# Mutating a minibinder against Klebsiella serine acetyltransferase

The binder covers the N-terminal stretch of the Klebsiella serine acetyltransferase sequence shown here, a surface made of loops and one short strand. The starting design is a 66-residue minibinder with four strands and two helices. All structures and effects on binding come from computational prediction, and none is measured.

Target: MEMPYKTRINKGLVLWHPHCIVINAGCNIGENFVIRQCCTLGANKRGMPVNFIVGNNVTMGINSAIISDDIVVGNNVVIGAGVILMQSVEGSCYVINQKSILIKPLVIKAAEEESQK

Starting binder: DLNDKYVVLFILLDKDGTMRLRMVPPSEAEAKRKELEAIAAKEGVTLIVELLDKNKSYSISEFVNQ

Co-folded model of the target and the binder:
Amino acid sequence: MEMPYKTRINKGLVLWHPHCIVINAGCNIGENFVIRQCCTLGANKRGMPVNFIVGNNVTMGINSAIISDDIVVGNNVVIGAGVILMQSVEGSCYVINQKSILIKPLVIKAAEEESQK
Amino acid sequence: DLNDKYVVLFILLDKDGTMRLRMVPPSEAEAKRKELEAIAAKEGVTLIVELLDKNKSYSISEFVNQ
Repeated sequence: MEMPYKTRINKGLVLWHPHCIVINAGCNIGENFVIRQCCTLGANKRGMPVNFIVGNNVTMGINSAIISDDIVVGNNVVIGAGVILMQSVEGSCYVINQKSILIKPLVIKAAEEESQK
Repeated sequence: DLNDKYVVLFILLDKDGTMRLRMVPPSEAEAKRKELEAIAAKEGVTLIVELLDKNKSYSISEFVNQ
């Protein structure tokens, strides 16, 4: 049985808390790549990656992902926790989510009893 | 439970330094090892197998002599 993908990984790869990590894209990964738990490097089109390059000294925060068929991540990039990166980024930057969290009350029957106070 | 604490890392190391990585729970490791051993033999590549503690960090260079 053939494995469908090849990944070229240069020296210095560090797995930090190595669980729930998927590297399933034919990607070129530079030196000193650091990847934390629950990270994914994946292509949308299995078996046909176009271009997937990760530069040197890139760090992926917990539960982050690089999902693309055509992407270049520059050198010295920090991908923040929970970021799903789907576009190329120039080197020497820090990628973070720009997100809002909607906080809504939990609807339970006990809430009716609380309102009696 | 060994699956809660550990993961088994498989590396198929090609002659050109290309690596293919797979990680499975210890409970699945024997079946995966047989699968990957067959692939490694058919393709003429090296299979490296390592048991990793989920709470530790690992430099892969130590496993593949990089």

Every mutation is in the binder. Each variant is built on and compared with the template, the best design up to that point.

## Ile39→Met + Leu52→Phe + Ile60→Gln

Should the binder carry these mutations, its affinity is predicted to fall. In the template, Ile39, Leu52 and Ile60 lie against target Met1, Pro18 and Leu13/Leu15, respectively. The variant cannot be placed reliably. Glutamine may suit the two leucines poorly, but no mutation is isolated.

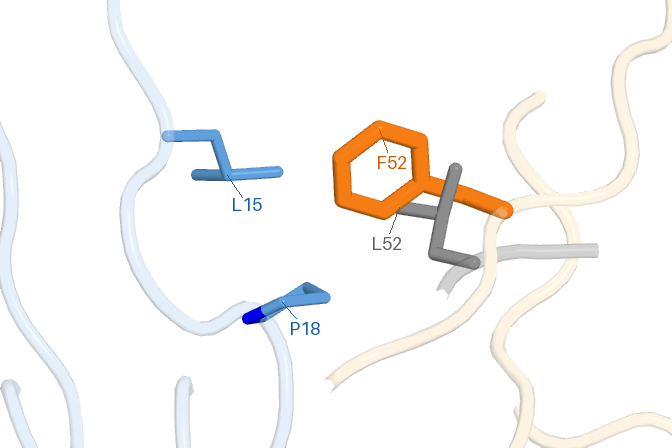
Leu52→Phe near target Leu15 and Pro18, with the old side chain gray, the new one orange and target residues blue. Here and below, any dashes link polar atoms that lie close in one sampled model; the text follows the consensus of the predictions, so the two can differ.

## Ser57→Leu

At first pass, this mutation seems to hurt predicted binding. Ser57, on strand 4, rests against target Trp16. Leucine would ordinarily suit an aromatic neighbor, yet the variant has no dependable binding mode, and the contacts do not explain why.

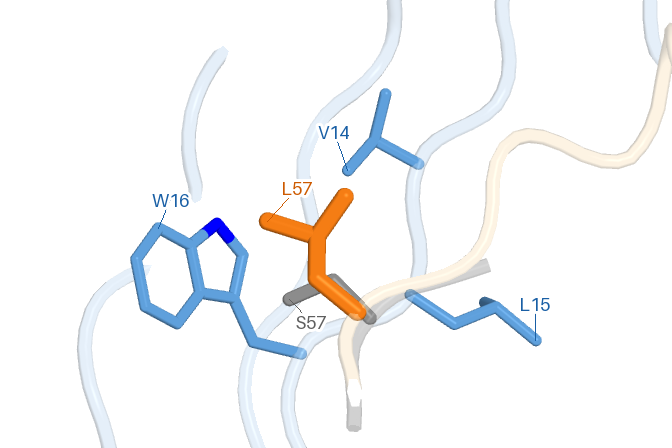
Ser57→Leu beside target Val14, Leu15 and Trp16.

## Arg20→Lys + Asp53→Glu + Lys54→Leu

Against the target, this form is expected to perform worse than the template. Arg20 on strand 2 spans target Met3, Tyr5 and Lys6, Asp53 grazes target Pro18, and Lys54 meets target His19. Even with two of the three changes conserving charge, the modelled placement becomes uncertain.

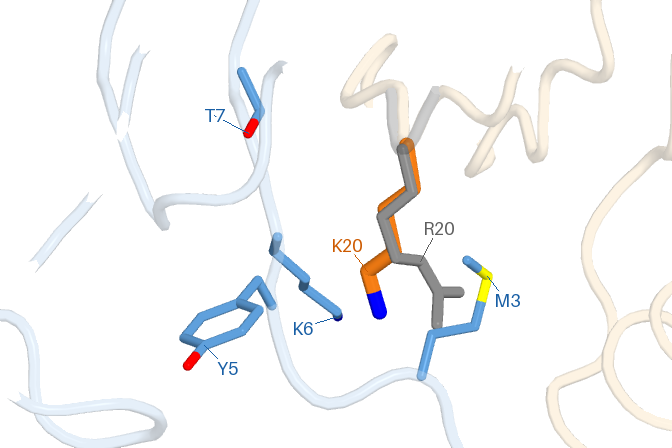
Arg20→Lys, overlaid on the template's pose, with target Met3, Tyr5, Lys6 and Thr7.

## Met23→Phe + Leu52→Ile + Ser57→Tyr

With these mutations, computed affinity falls. The original residues contact target Ile21, Pro18 and Trp16, respectively. Two aromatic rings and a β-branch may be hard to accommodate together, although the variant yields no trustworthy complex in which to check this.

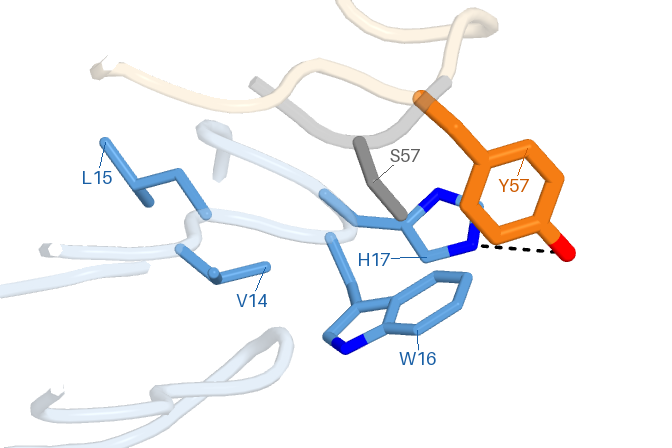
Ser57→Tyr alongside target Val14 through His17.

## Leu12→Gly + Asn55→Leu + Ser57→Gln

This combination appears to weaken predicted binding. Glycine removes the strand 1 side chain that covers target Met3, while the other changes alter residues facing target His17 and Trp16. Lost nonpolar contact is a plausible cost, but the variant's position on the target is unresolved.

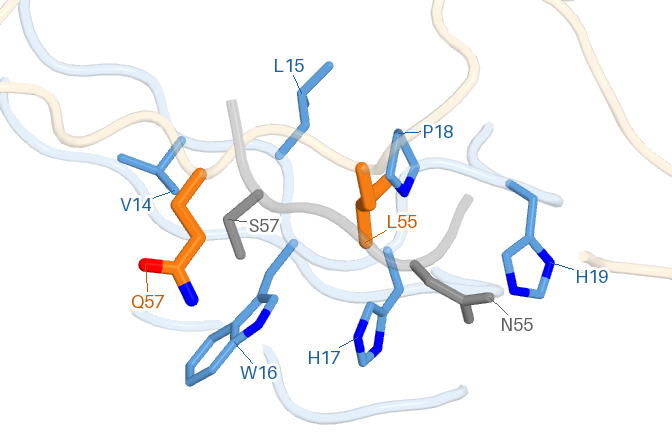
Ser57→Gln and Asn55→Leu, overlaid on the template's pose, along target Val14 through His19.

## Lys54→Pro

The proline form is predicted to do worse than the template. Lys54 lies against target His19, in the loop where binder Lys56 forms a backbone hydrogen bond with target His17. No reliable complex emerges, perhaps because proline both shortens the side chain and constrains this loop.

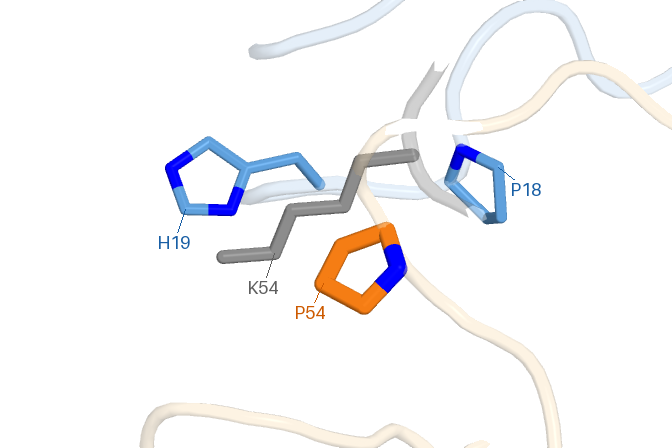
Lys54→Pro near target Pro18 and His19.

## Glu35→Ile

If the binder carries isoleucine here, its affinity is expected to drop. Glu35, on helix 1, only brushes target Met1, so its contacts do little to explain why the variant lacks a well-defined placement.

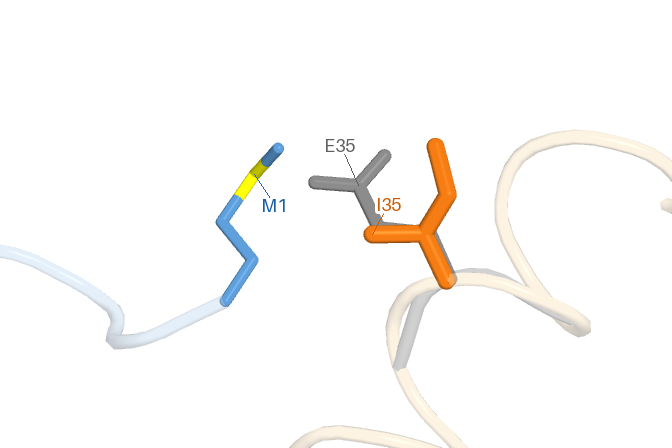
Glu35→Ile, overlaid on the template's pose, near target Met1.

## Leu21→Gln

This mutation looks harmful to modelled binding. Leu21 on strand 2 sits against target Ile9, and the variant no longer docks convincingly. A polar amide is probably a poor partner for that hydrocarbon side chain. The starting design remains the template.

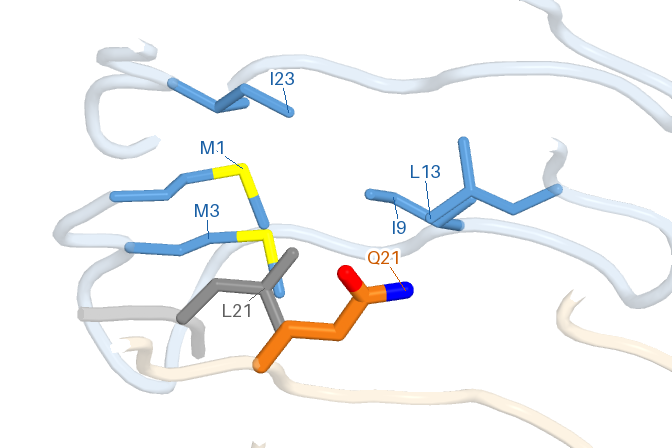
Leu21→Gln among target Met1, Met3, Ile9, Leu13 and Ile23.

## Asp14→Glu + Thr18→Ser + Arg22→Ser

This form is predicted to outperform the template. Asp14 had formed a salt bridge with target Lys6, Thr18 had touched the same lysine, and Arg22 had contacted target Met3. Glu14 and Ser22 have no persistent partners, and Ser18 only skims target Arg8, Ile9 and Asn10.

Binder Met19 moves its backbone hydrogen bond from target Thr7 to Ile9, while binder Ser61 loses its bond to target Gly12. The target loop may settle better against strand 2 in this arrangement, though no single mutation can be credited. All three are carried forward.

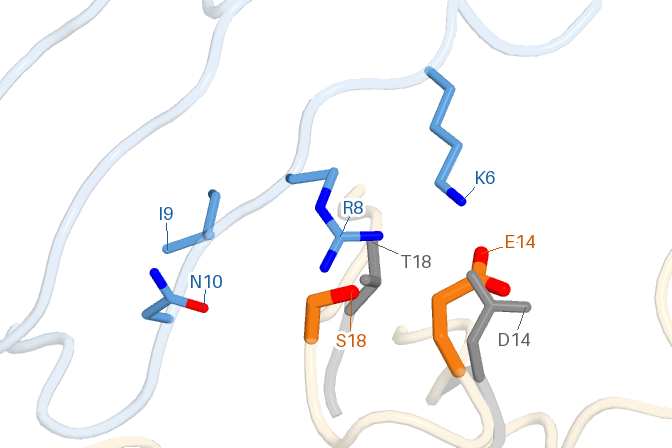
Thr18→Ser and Asp14→Glu, with the old binder overlaid on the new pose, near target Lys6, Arg8, Ile9 and Asn10.

## Ile60→Thr

With threonine at this helix 2 position, predicted affinity rises. Ile60 touches target Leu13 and Leu15 and shares a backbone hydrogen bond with Leu13. Thr60 gives up the Leu15 contact, keeps the rest and adds a second bond to the Leu13 backbone. Its short hydroxyl-bearing side chain apparently satisfies a main-chain group that isoleucine cannot. Thr60 enters the template.

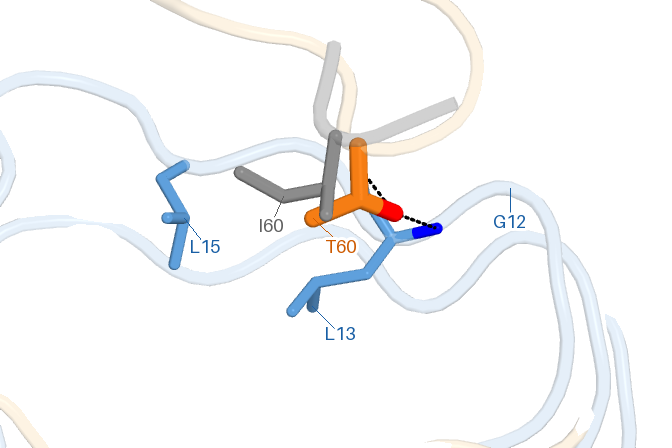
Ile60→Thr beside target Gly12, Leu13 and Leu15.

## Leu21→Phe + Lys54→Ile + Lys56→Glu

These mutations seem to hurt predicted binding severely. Phe21 retains target Ile9 and also reaches target Leu13 and Ile23. Ile54 still meets target His19, and Glu56 keeps the backbone bond to target His17. The contacts therefore do not explain the loss, which could reflect crowding by the ring or the removal of two positive charges.

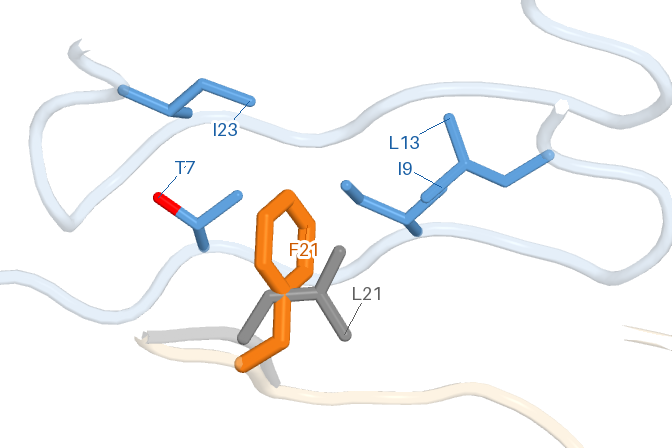
Leu21→Phe among target Thr7, Ile9, Leu13 and Ile23.

## Ser57→Leu on the Thr60 template

The leucine form is computed to perform better than the template. Serine touches only target Trp16, whereas leucine covers both Val14 and Trp16, two hydrophobic residues on one face of the target strand. Binder Leu9 also gains target Leu15, binder Met19 trades target Ile9 for Leu13, and binder Leu21 reaches that leucine too.

The same mutation hurt the starting design, so its value evidently depends on the changes adopted since. Leu57 is retained.

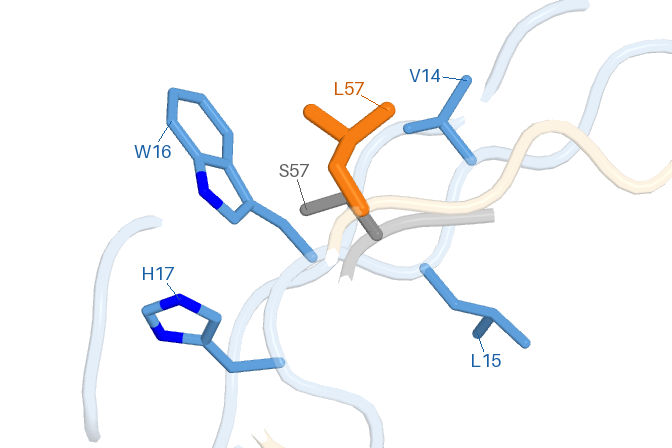
Ser57→Leu alongside target Val14, Leu15, Trp16 and His17.

## Asp53→Glu + Leu57→Ile + Tyr58→Arg

Should the binder carry this set, its predicted affinity falls sharply. Asp53 is peripheral, but Leu57 covers target Val14 and Trp16, and Tyr58 pairs with the backbone of target Leu15 while lying against Pro18. The variant has no credible placement. Altering two adjacent strand 4 residues may disturb their pairing with the target.

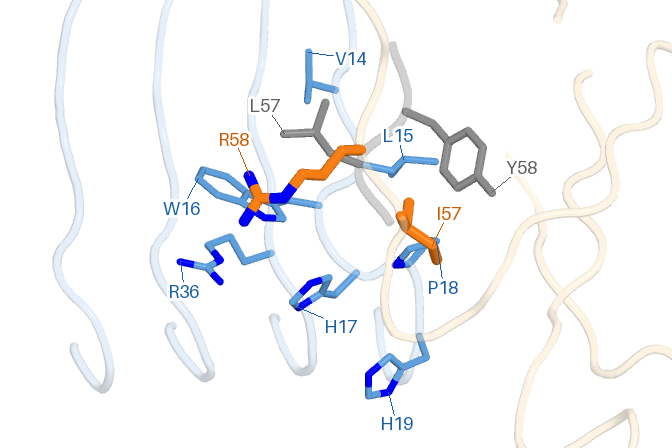
Leu57→Ile and Tyr58→Arg, overlaid on the template's pose, with target Val14 through His19 and Arg36.

## Tyr58→His

Histidine appears to weaken modelled binding. It preserves tyrosine's backbone bond to target Leu15 and its contact with Pro18. Elsewhere, binder Leu9 loses target Leu15, and binder Met19 and Leu21 lose target Leu13. The smaller, more polar ring may cover the proline less effectively, so Tyr58 stays.

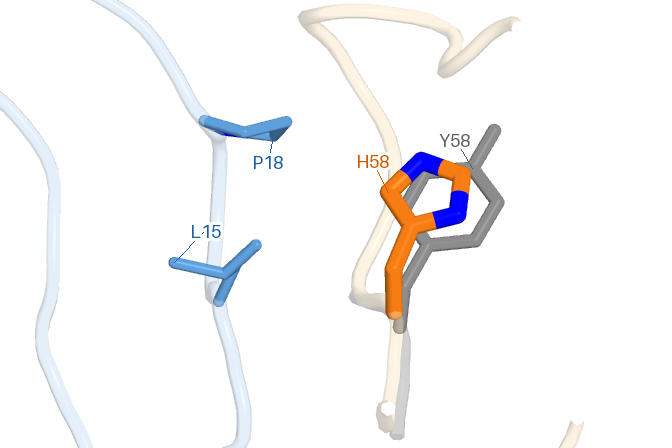
Tyr58→His near target Leu15 and Pro18.

## Leu57→Arg

The arginine form is expected to perform on a par with the template. Like leucine, it contacts target Val14 and Trp16, presumably through its aliphatic stem, and binder Met19 regains target Ile9. The three contacts lost with His58 disappear here too, suggesting that they are not decisive. The template keeps Leu57.

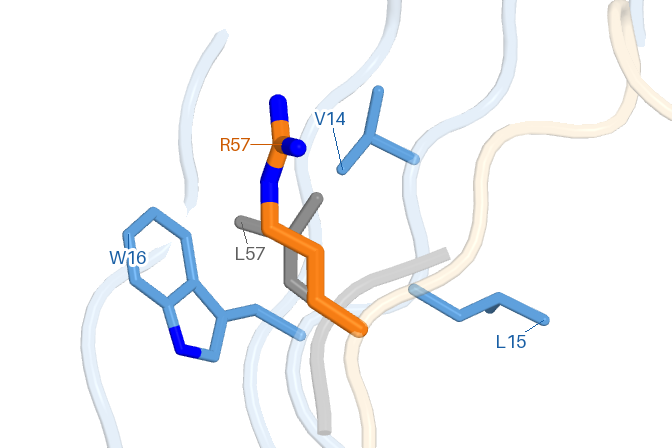
Leu57→Arg beside target Val14, Leu15 and Trp16.

## Leu21→Val + Met23→Leu + Ser61→Glu

With these mutations, the binder's computed affinity rises. Val21 keeps target Ile9 but releases Leu13, and Leu23 adds target Leu15 to methionine's contact with Ile21. Where Ser61 hardly reached target Gly12, Glu61 lies against it and hydrogen-bonds to its backbone. Binder Glu14 loses a contact it had picked up with target Arg8.

A closer nonpolar fit and the added bond could both contribute, but their effects are not separated. All three mutations join the template.

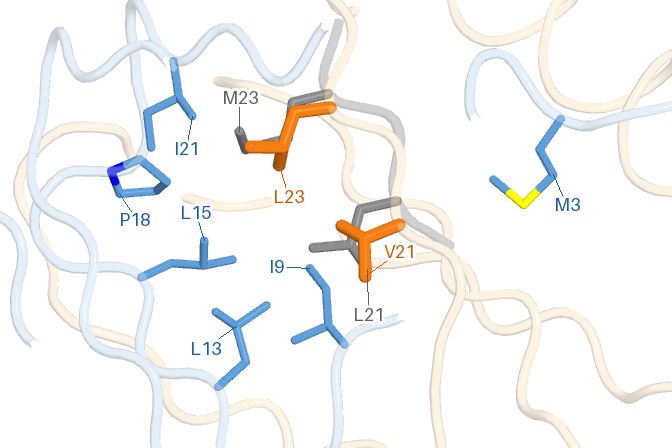
Met23→Leu and Leu21→Val with target Met3, Ile9, Leu13, Leu15, Pro18 and Ile21.

## Leu9→Tyr

Tyrosine seems to damage predicted binding heavily. Leu9 on strand 1 contacts target Leu15, which binder Leu23 also touches. The variant cannot be positioned with confidence, possibly because a bulky ring with a hydroxyl does not fit this nonpolar cluster. Leu9 stays.

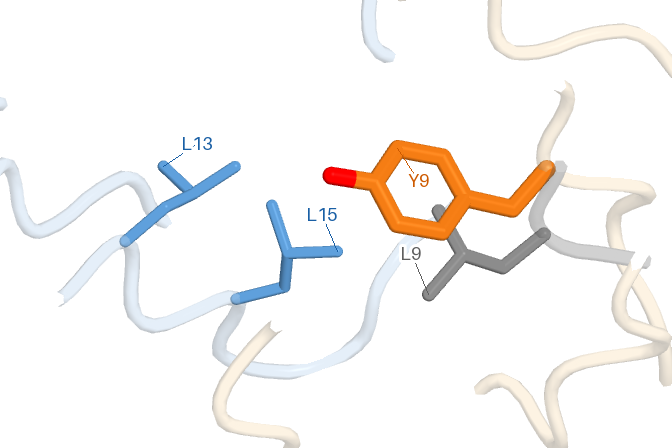
Leu9→Tyr near target Leu13 and Leu15.

## The resulting design

The best design carries Asp14→Glu + Thr18→Ser + Leu21→Val + Arg22→Ser + Met23→Leu + Ser57→Leu + Ile60→Thr + Ser61→Glu. It is predicted to bind far better than the starting design, with a confidently modelled interface.

Final binder: DLNDKYVVLFILLEKDGSMRVSLVPPSEAEAKRKELEAIAAKEGVTLIVELLDKNKLYSTEEFVNQ

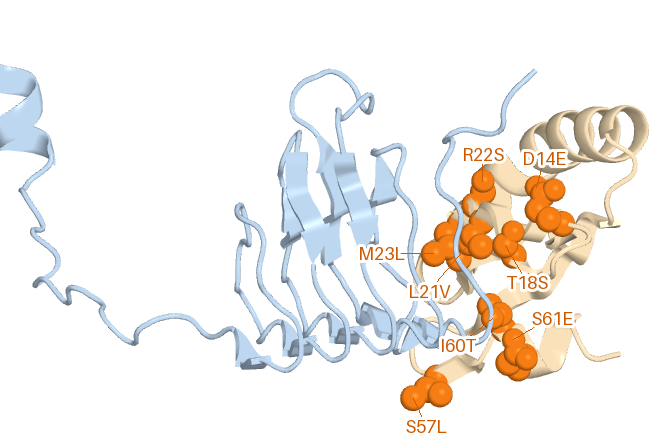
The whole final complex, with the target pale blue, the binder pale orange and side chains that differ from the start as orange spheres.

## What this target wants from a binder

The predictions favor backbone pairing along the target's short strand and its flanking loops. Binder residues 19, 56, 58 and 60 bond to target Ile9, His17, Leu15 and Leu13, respectively. Threonine at binder position 60 adds a further bond to the target backbone, as does Glu61, although the latter is tested only in combination.

Around this framework, the models favor moderately sized aliphatic side chains: binder Leu9 against target Leu15, Val21 against Ile9, and Leu23 against Leu15 and Ile21. Binder Val7, Leu52 and Tyr58 surround target Pro18, while binder Leu12 and Leu36 cover target Met3. Once the earlier gains are in place, position 57 suits a side chain that spans target Val14 and Trp16, with leucine and arginine performing alike. The starting salt bridge to target Lys6 appears dispensable.

The predictions disfavor tyrosine at binder position 9, glutamine at 21, isoleucine at 35, proline at 54 and histidine at 58. Phenylalanine at 21, 23 or 52 occurs only in poorer combinations, which argues for caution with added bulk without establishing it as the cause.